# Design review of a minibinder against glycine cleavage system protein H

The target is glycine cleavage system protein H from a Gammaproteobacteria bacterium.

Target sequence: MPDRHSWLPSDRVYDSESYLWVKSEPDTEYLQVGIGSPAVESLGELAYLTLAEPGSQVVRGQSVGSMEAAKMTGDIVSPVSGTIVNRNESALENPRMVSTDPYGAGWLLAIEPLSWTTESSQLHDSDSLFELLPVDLRGQHNDA

Starting binder sequence: SPEKTKEVLKAFIEMFEAGEYTKENAKILKELYYAVFETAAKIVKENPNSPEYKETAELLEEAKEVFRKFLKKFKQ

Backbone model:
Amino acid sequence: MPDRHSWLPSDRVYDSESYLWVKSEPDTEYLQVGIGSPAVESLGELAYLTLAEPGSQVVRGQSVGSMEAAKMTGDIVSPVSGTIVNRNESALENPRMVSTDPYGAGWLLAIEPLSWTTESSQLHDSDSLFELLPVDLRGQHNDA
Amino acid sequence: SPEKTKEVLKAFIEMFEAGEYTKENAKILKELYYAVFETAAKIVKENPNSPEYKETAELLEEAKEVFRKFLKKFKQ
């Protein structure tokens, strides 16, 4: 089991219902969106992935894709409002990479945000998200 | 106001064109960018048919380009 800081990196923020993460891109004004480790563990290995096309206008809470895995299927619900400016075509071709490297190569979407100053307050840093997790799940990833 | 928003966009552009920036400033400037962008986009959405819509939209696109040049300079 990865330690807490590898399991929930501190360089991004998280949606507490979906466990999607949001991180600023280093070279642009865009926000990257991906799936966090708690959701990967719940879903299992992804077999199918769909993502909305670049150019799509999306609102926080809107479905922007879907995931199908051994344990469950579900919608990818955008944690931010804006315009999809890029999507991870490699992940669409090989959904397993989302499961194996969710914080790196397994990213999902890049979004030009429209309401980030407001919507960022709805997301949690790593420590805050960890405290919201079920107790048994926290025990598996506690450094102590 | 639209007039104040255009003034802020122009000041933002001038700040980037005139100044030298550090890595420490980069985070603050990103936050300022989002605040400025959000305000300007709202103005453009609320006033689609006015001459000020075009001017504000053009300034917004210029601000985006200047900001992207800044980010590429300080790849973080």

All structures and changes in binding described here are computational predictions, and none has been confirmed by measurement.

## F37L and E38H

Together, F37L and E38H seem to diminish predicted affinity sharply relative to the starting design. Both sit on binder helix 2, where F37 rests against target E112 and L114, while E38 lies along target L114, S115 and T117 and hydrogen-bonds to T117. The mutant has no reliable docked pose, and the pair alone cannot show which edit is responsible. Neither is kept.

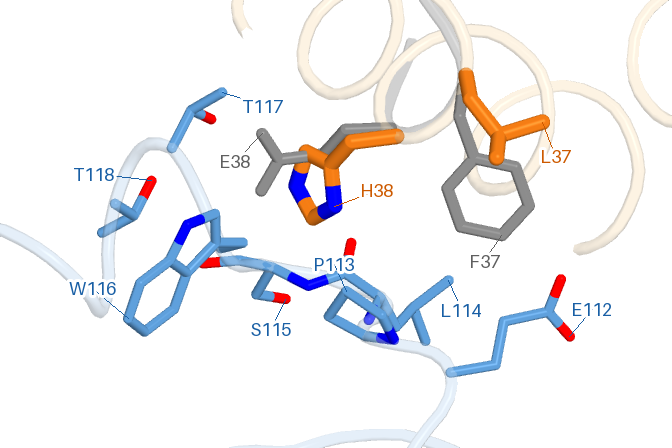
F37L and E38H overlaid on the earlier pose beside target E112 through T118, with old side chains gray, new ones orange and target residues blue. Here and below, any dashes link polar atoms that lie close in one sampled model; the discussion ignores those that don't recur across predictions.

## K72E

The K72E mutant is predicted to bind much less tightly than the running best and is dropped. K72, on binder helix 3, only grazes target D27. Glutamate may be repelled by this acidic loop, but the mutant cannot be placed with confidence, so that remains an inference.

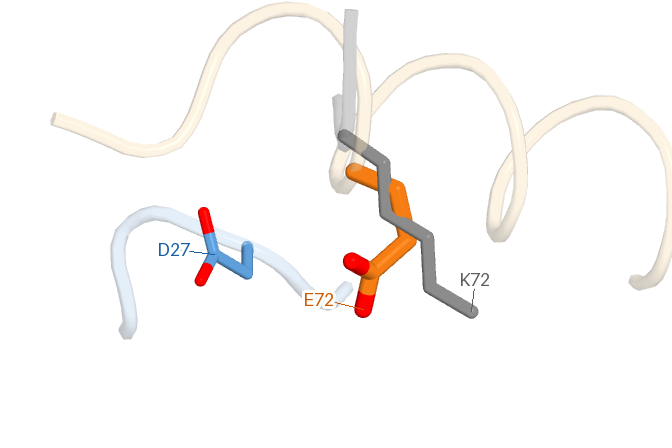
K72E overlaid on the earlier pose near target D27.

## E38H

On its own, E38H greatly weakens predicted affinity and is not kept. No dependable pose emerges. A compact imidazole ring probably cannot reproduce the reach and hydrogen-bond geometry of glutamate at target T117. This edit could account for the first mutant's loss, leaving the effect of F37L open.

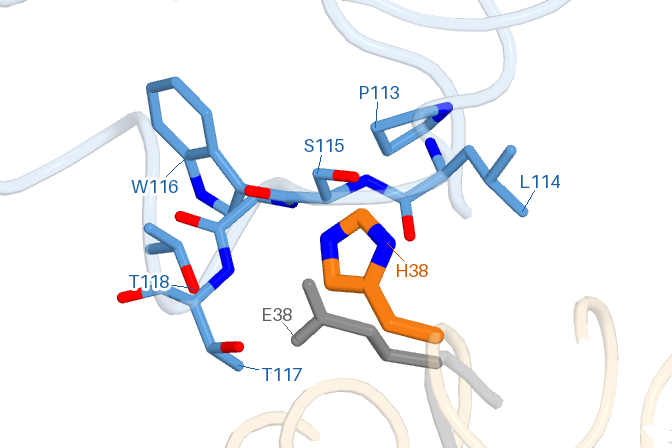
E38H overlaid on the earlier pose beside target P113 through T118.

## E61K

The E61K mutant is classed as roughly affinity-neutral in the predictions. Neither side chain at this position on binder helix 3 keeps a steady contact with the target, which plausibly explains why a charge reversal is tolerated. The running best retains E61.

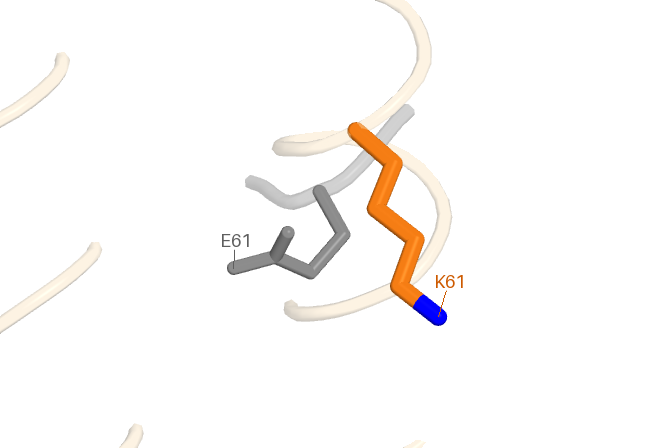
E61K, with no target residue close enough to be drawn.

## E38K

Modeling suggests that with E38K the binder loses affinity, so glutamate stays. The mutant's placement is uncertain. Lysine is long and flexible, but its amine cannot accept hydrogen bonds as a carboxylate does near target T117. The loss is smaller than with histidine, suggesting that shape matters here as well as charge.

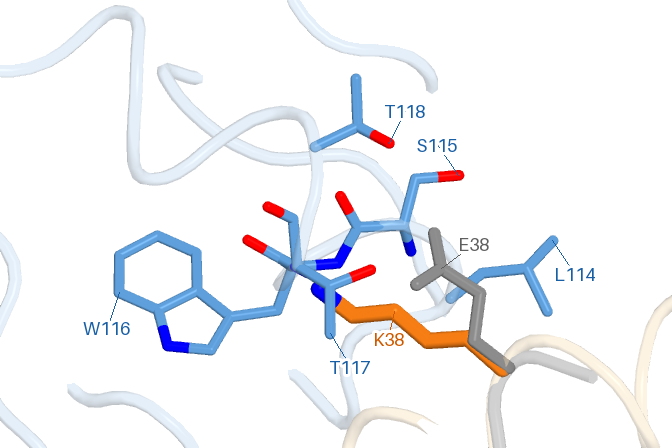
E38K overlaid on the earlier pose beside target L114 through T118.

## L71M

L71M seems to diminish computed affinity severely and is discarded. On binder helix 3, L71 sits against target D27 and T28, whereas the mutant finds no convincing pose. Both side chains are hydrophobic, so leucine's branched, less flexible shape may be what suits this loop.

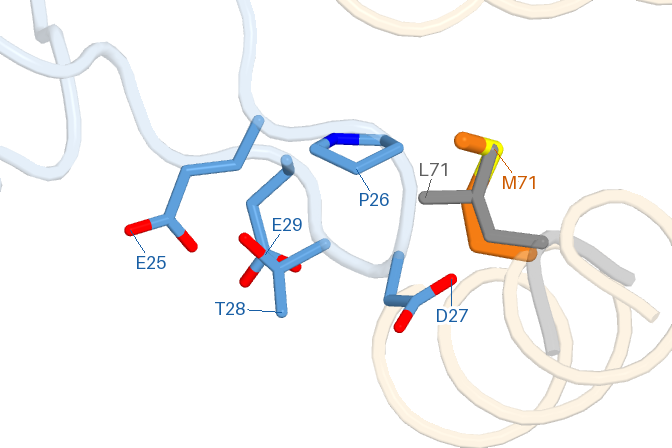
L71M overlaid on the earlier pose beside target E25 through E29.

## A26L and E38H

The mutant carrying A26L and E38H is expected to bind far less tightly than the running best and is set aside. A26, on binder helix 2, has no persistent target contact, and the mutant's pose is too uncertain to show what leucine does. Since E38H alone causes a large loss, this result says little about A26L.

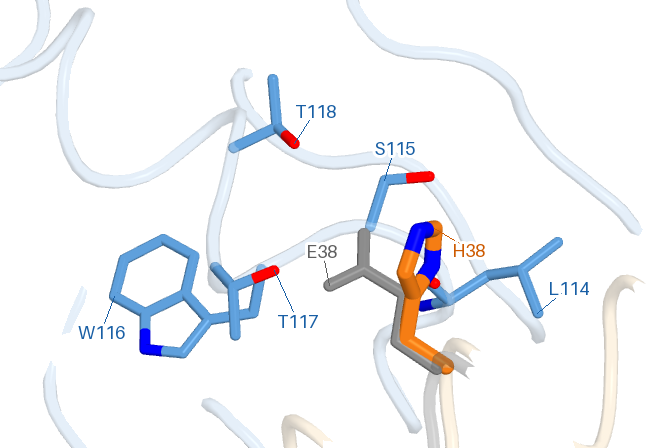
The E38H edit overlaid on the earlier pose beside target L114 through T118.

## F37R

F37R weakens predicted affinity and is not adopted. Arginine might seem a natural partner for target E112, but no trustworthy pose supports that pairing. The binder's phenylalanine also touches target L114, so the site may prefer a nonpolar surface to a charged group that is costly to strip of water.

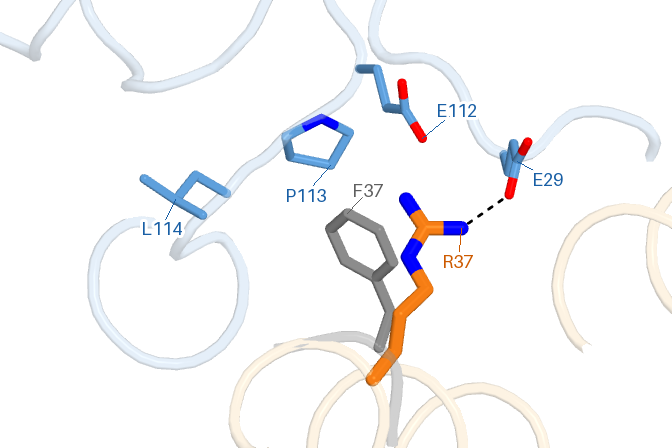
F37R with target E29, E112, P113 and L114.

## Y34H

The predictions class Y34H as strongly affinity-reducing, and the starting design remains the running best. Y34, on binder helix 2, hydrogen-bonds to the backbone of target E29 and nestles against E29, P113 and W116. The mutant has no settled pose. Histidine is probably too short and polar to supply both that hydrogen bond and the ring packing.

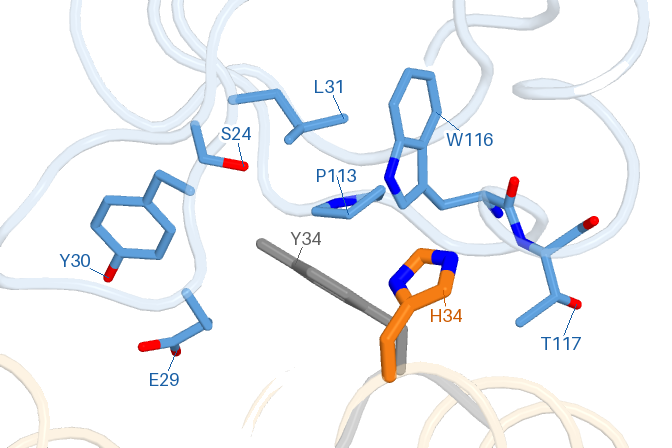
Y34H overlaid on the earlier pose among target residues including E29, P113 and W116.

## A26L

Modeling suggests that with A26L alone the binder gains affinity. Alanine makes no lasting contact, but leucine reaches target P26, whose nonpolar ring suits a hydrophobic partner. This appears to extend the interface along binder helix 2, a benefit hidden when E38H is also present. The mutant becomes the running best.

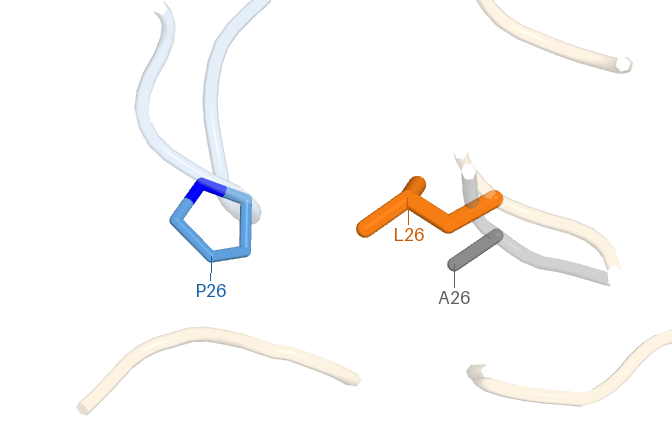
A26L with target P26.

## F37L and A41N

Added to A26L, the edits F37L and A41N seem to enhance predicted affinity, and both are carried forward. On binder helix 2, L37 only brushes target P113 and L114, giving up phenylalanine's closer packing. Position 41 goes from a marginal touch on target L114 to packing against it and hydrogen-bonding to its backbone.

Nearby, binder Y34 gains a hydrogen bond to target S24 and contact with target L31. Binder E38 gains a hydrogen bond to the backbone of target T118 while losing contact with L114 and W116. Asparagine's amide is a good match for exposed backbone, and the smaller leucine may let the helix settle differently, but no mutant isolates either edit.

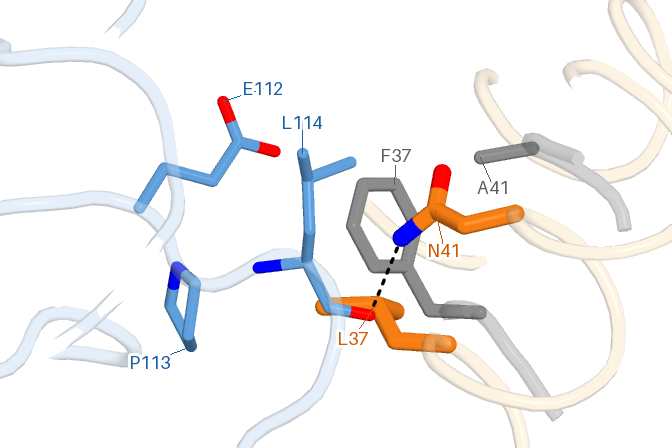
F37L and A41N with target E112, P113 and L114.

## F67Y

The F67Y mutant is predicted to bind more tightly than the running best and takes its place. Both rings, on binder helix 3, lie against target E29, and the added hydroxyl shows no hydrogen bond to the target.

The differences appear elsewhere. Binder L26 now lies against both target P26 and D27, and binder K30 gains a hydrogen bond to target T28. Binder Y33 leaves target E29, and the hydrogen bonds from binder Y34 to target S24 and from binder N41 to target L114 disappear. A small adjustment toward the target's acidic loop may underlie the gain, though the direct contact does not explain it.

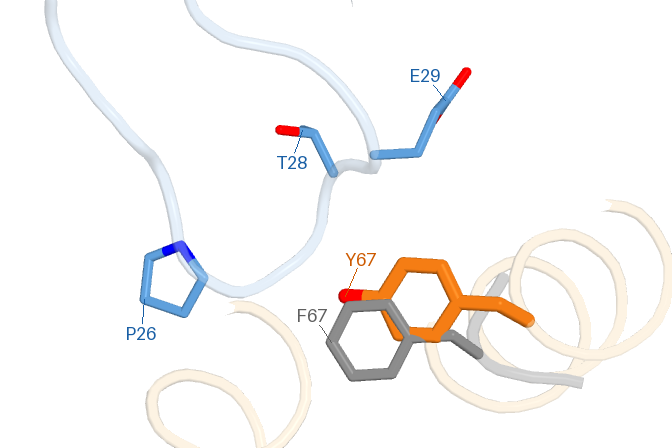
F67Y with target P26, T28 and E29.

## K45E and K75R

Combining K45E and K75R leaves predicted affinity about as it is, so neither is kept. Position 45, on binder helix 2, only skims target L114 with either side chain. On helix 3, R75 preserves lysine's hydrogen bond to the backbone of target D27 and exchanges packing on D27 for a salt bridge with target E29. The exchange may be an even one, although the two edits could also offset each other.

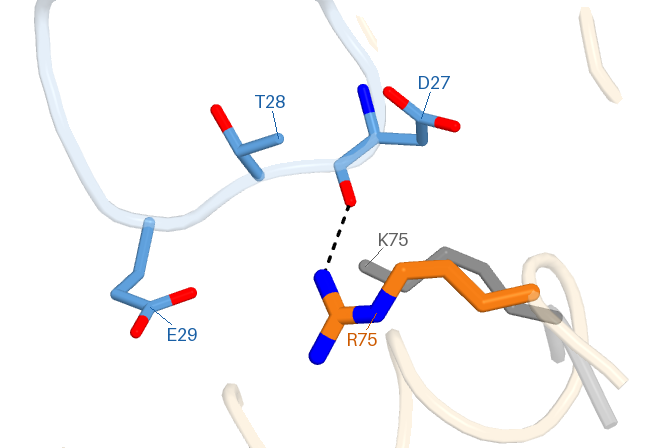
The K75R edit with target D27, T28 and E29.

## E38H with L26, L37, N41 and Y67

In this background, E38H is again classed as strongly affinity-reducing by the predictions and is rejected. Binder E38 now lies against target S115 and T117 and hydrogen-bonds to the backbone of T117 and T118, as well as to the T118 side chain. Histidine yields no reliable pose, consistent with a site that favors a carboxylate able to accept hydrogen bonds from several directions.

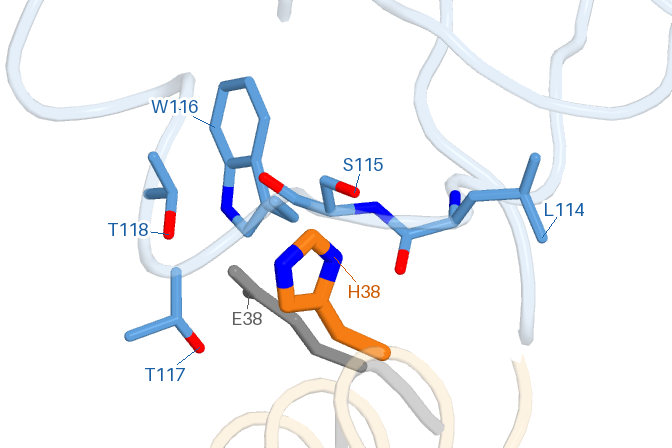
E38H overlaid on the earlier pose beside target L114 through T118.

## L26Q and E38H

Modeling suggests that with L26Q and E38H the binder loses a great deal of affinity, and neither edit is kept. They replace both the leucine facing target P26 and D27 and the glutamate holding target T117 and T118. The mutant cannot be docked confidently, and E38H alone is damaging enough to obscure any effect of glutamine.

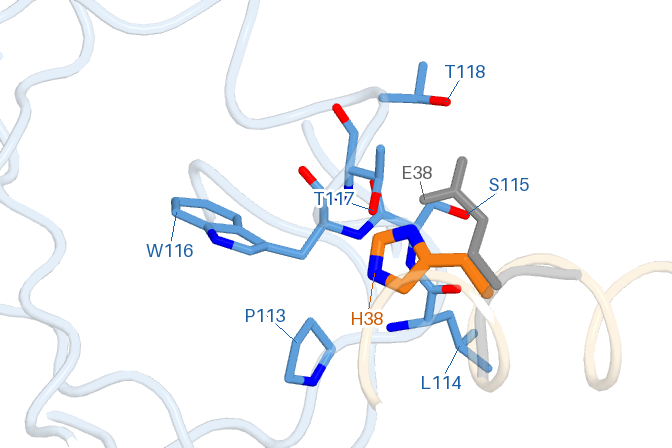
The E38H edit overlaid on the earlier pose beside target P113 through T118.

## L26Q and Y67W

L26Q with Y67W seems to diminish predicted affinity greatly, so the running best stands. Binder Q26 trades leucine's packing on target P26 and D27 for a hydrogen bond to the P26 backbone, while binder W67 still rests on target E29.

Salt bridges appear from binder K64 to target E112 and from binder R68 to target E29, and the backbone of binder A35 hydrogen-bonds to target T117. However, binder K30 loses its hydrogen bonds to target T28 and Y30, and binder Y33 loses its bond to target E112. The new polar contacts apparently do not compensate. Lost hydrophobic packing, tryptophan's bulk or both could be responsible.

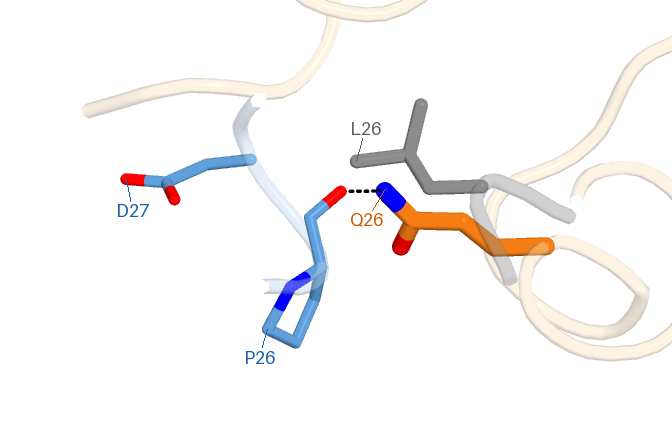
The L26Q edit with target P26 and D27.

## A63M

The A63M mutant is predicted to bind far less tightly than the running best and is dropped. Neither residue at this position on binder helix 3 touches the target consistently, yet the pose shifts. Binder Y33 loses its hydrogen bond and packing with target E112, and binder Y34 stops packing against target E29. The larger methionine may disturb how the binder's helices fit together, altering the interface indirectly.

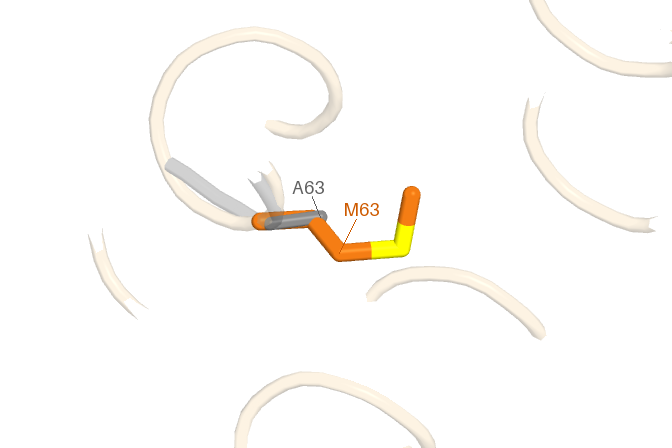
A63M with the old binder overlaid on the new pose and no target residue close enough to be drawn.

## The final design and what the target favors

The overall best design carries A26L, F37L, A41N and F67Y. It is predicted to bind far better than the starting design, and its interface is modeled with confidence.

Final binder sequence: SPEKTKEVLKAFIEMFEAGEYTKENLKILKELYYAVLETANKIVKENPNSPEYKETAELLEEAKEVYRKFLKKFKQ

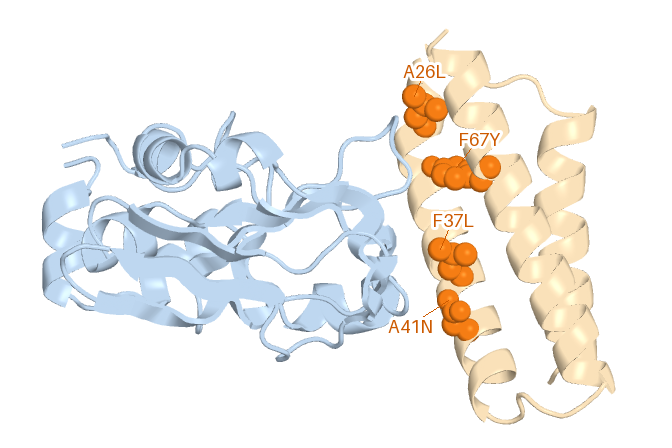
The final complex, with the target pale blue, the binder pale orange and the side chains changed by A26L, F37L, A41N and F67Y as orange spheres.

The predictions favor a binder that spans two target segments, S24 through L31 and E112 through T118. On binder helix 2, they favor tyrosine at 34 to bridge those segments and glutamate at 38 to hydrogen-bond with target T117 and T118. A hydrophobic leucine at 26 covers target P26. Leucine at 37 and asparagine at 41 are favored as a pair, finally resting against target E112 and L114 respectively. Binder K30 hydrogen-bonds into the first segment and binder Y33 to target E112, though no mutant tests either.

On binder helix 3, the predictions favor tyrosine over phenylalanine at 67 and leucine over methionine at 71, both against the target's acidic loop. Positive side chains suit the neighboring binder positions, with lysine at 72 and apparently either lysine or arginine at 75. Binder R68, also untested, ends up in a salt bridge with target E112.

The predictions argue against histidine at binder position 34, histidine or lysine at 38, arginine at 37, methionine at 63, glutamate at 72, and glutamine at 26 combined with tryptophan at 67. Overall, they favor adding well-fitted packing while preserving the hydrogen bonds that binder K30, Y34 and E38 make to the target's backbone, and they give little support to extra salt bridges as an end in themselves.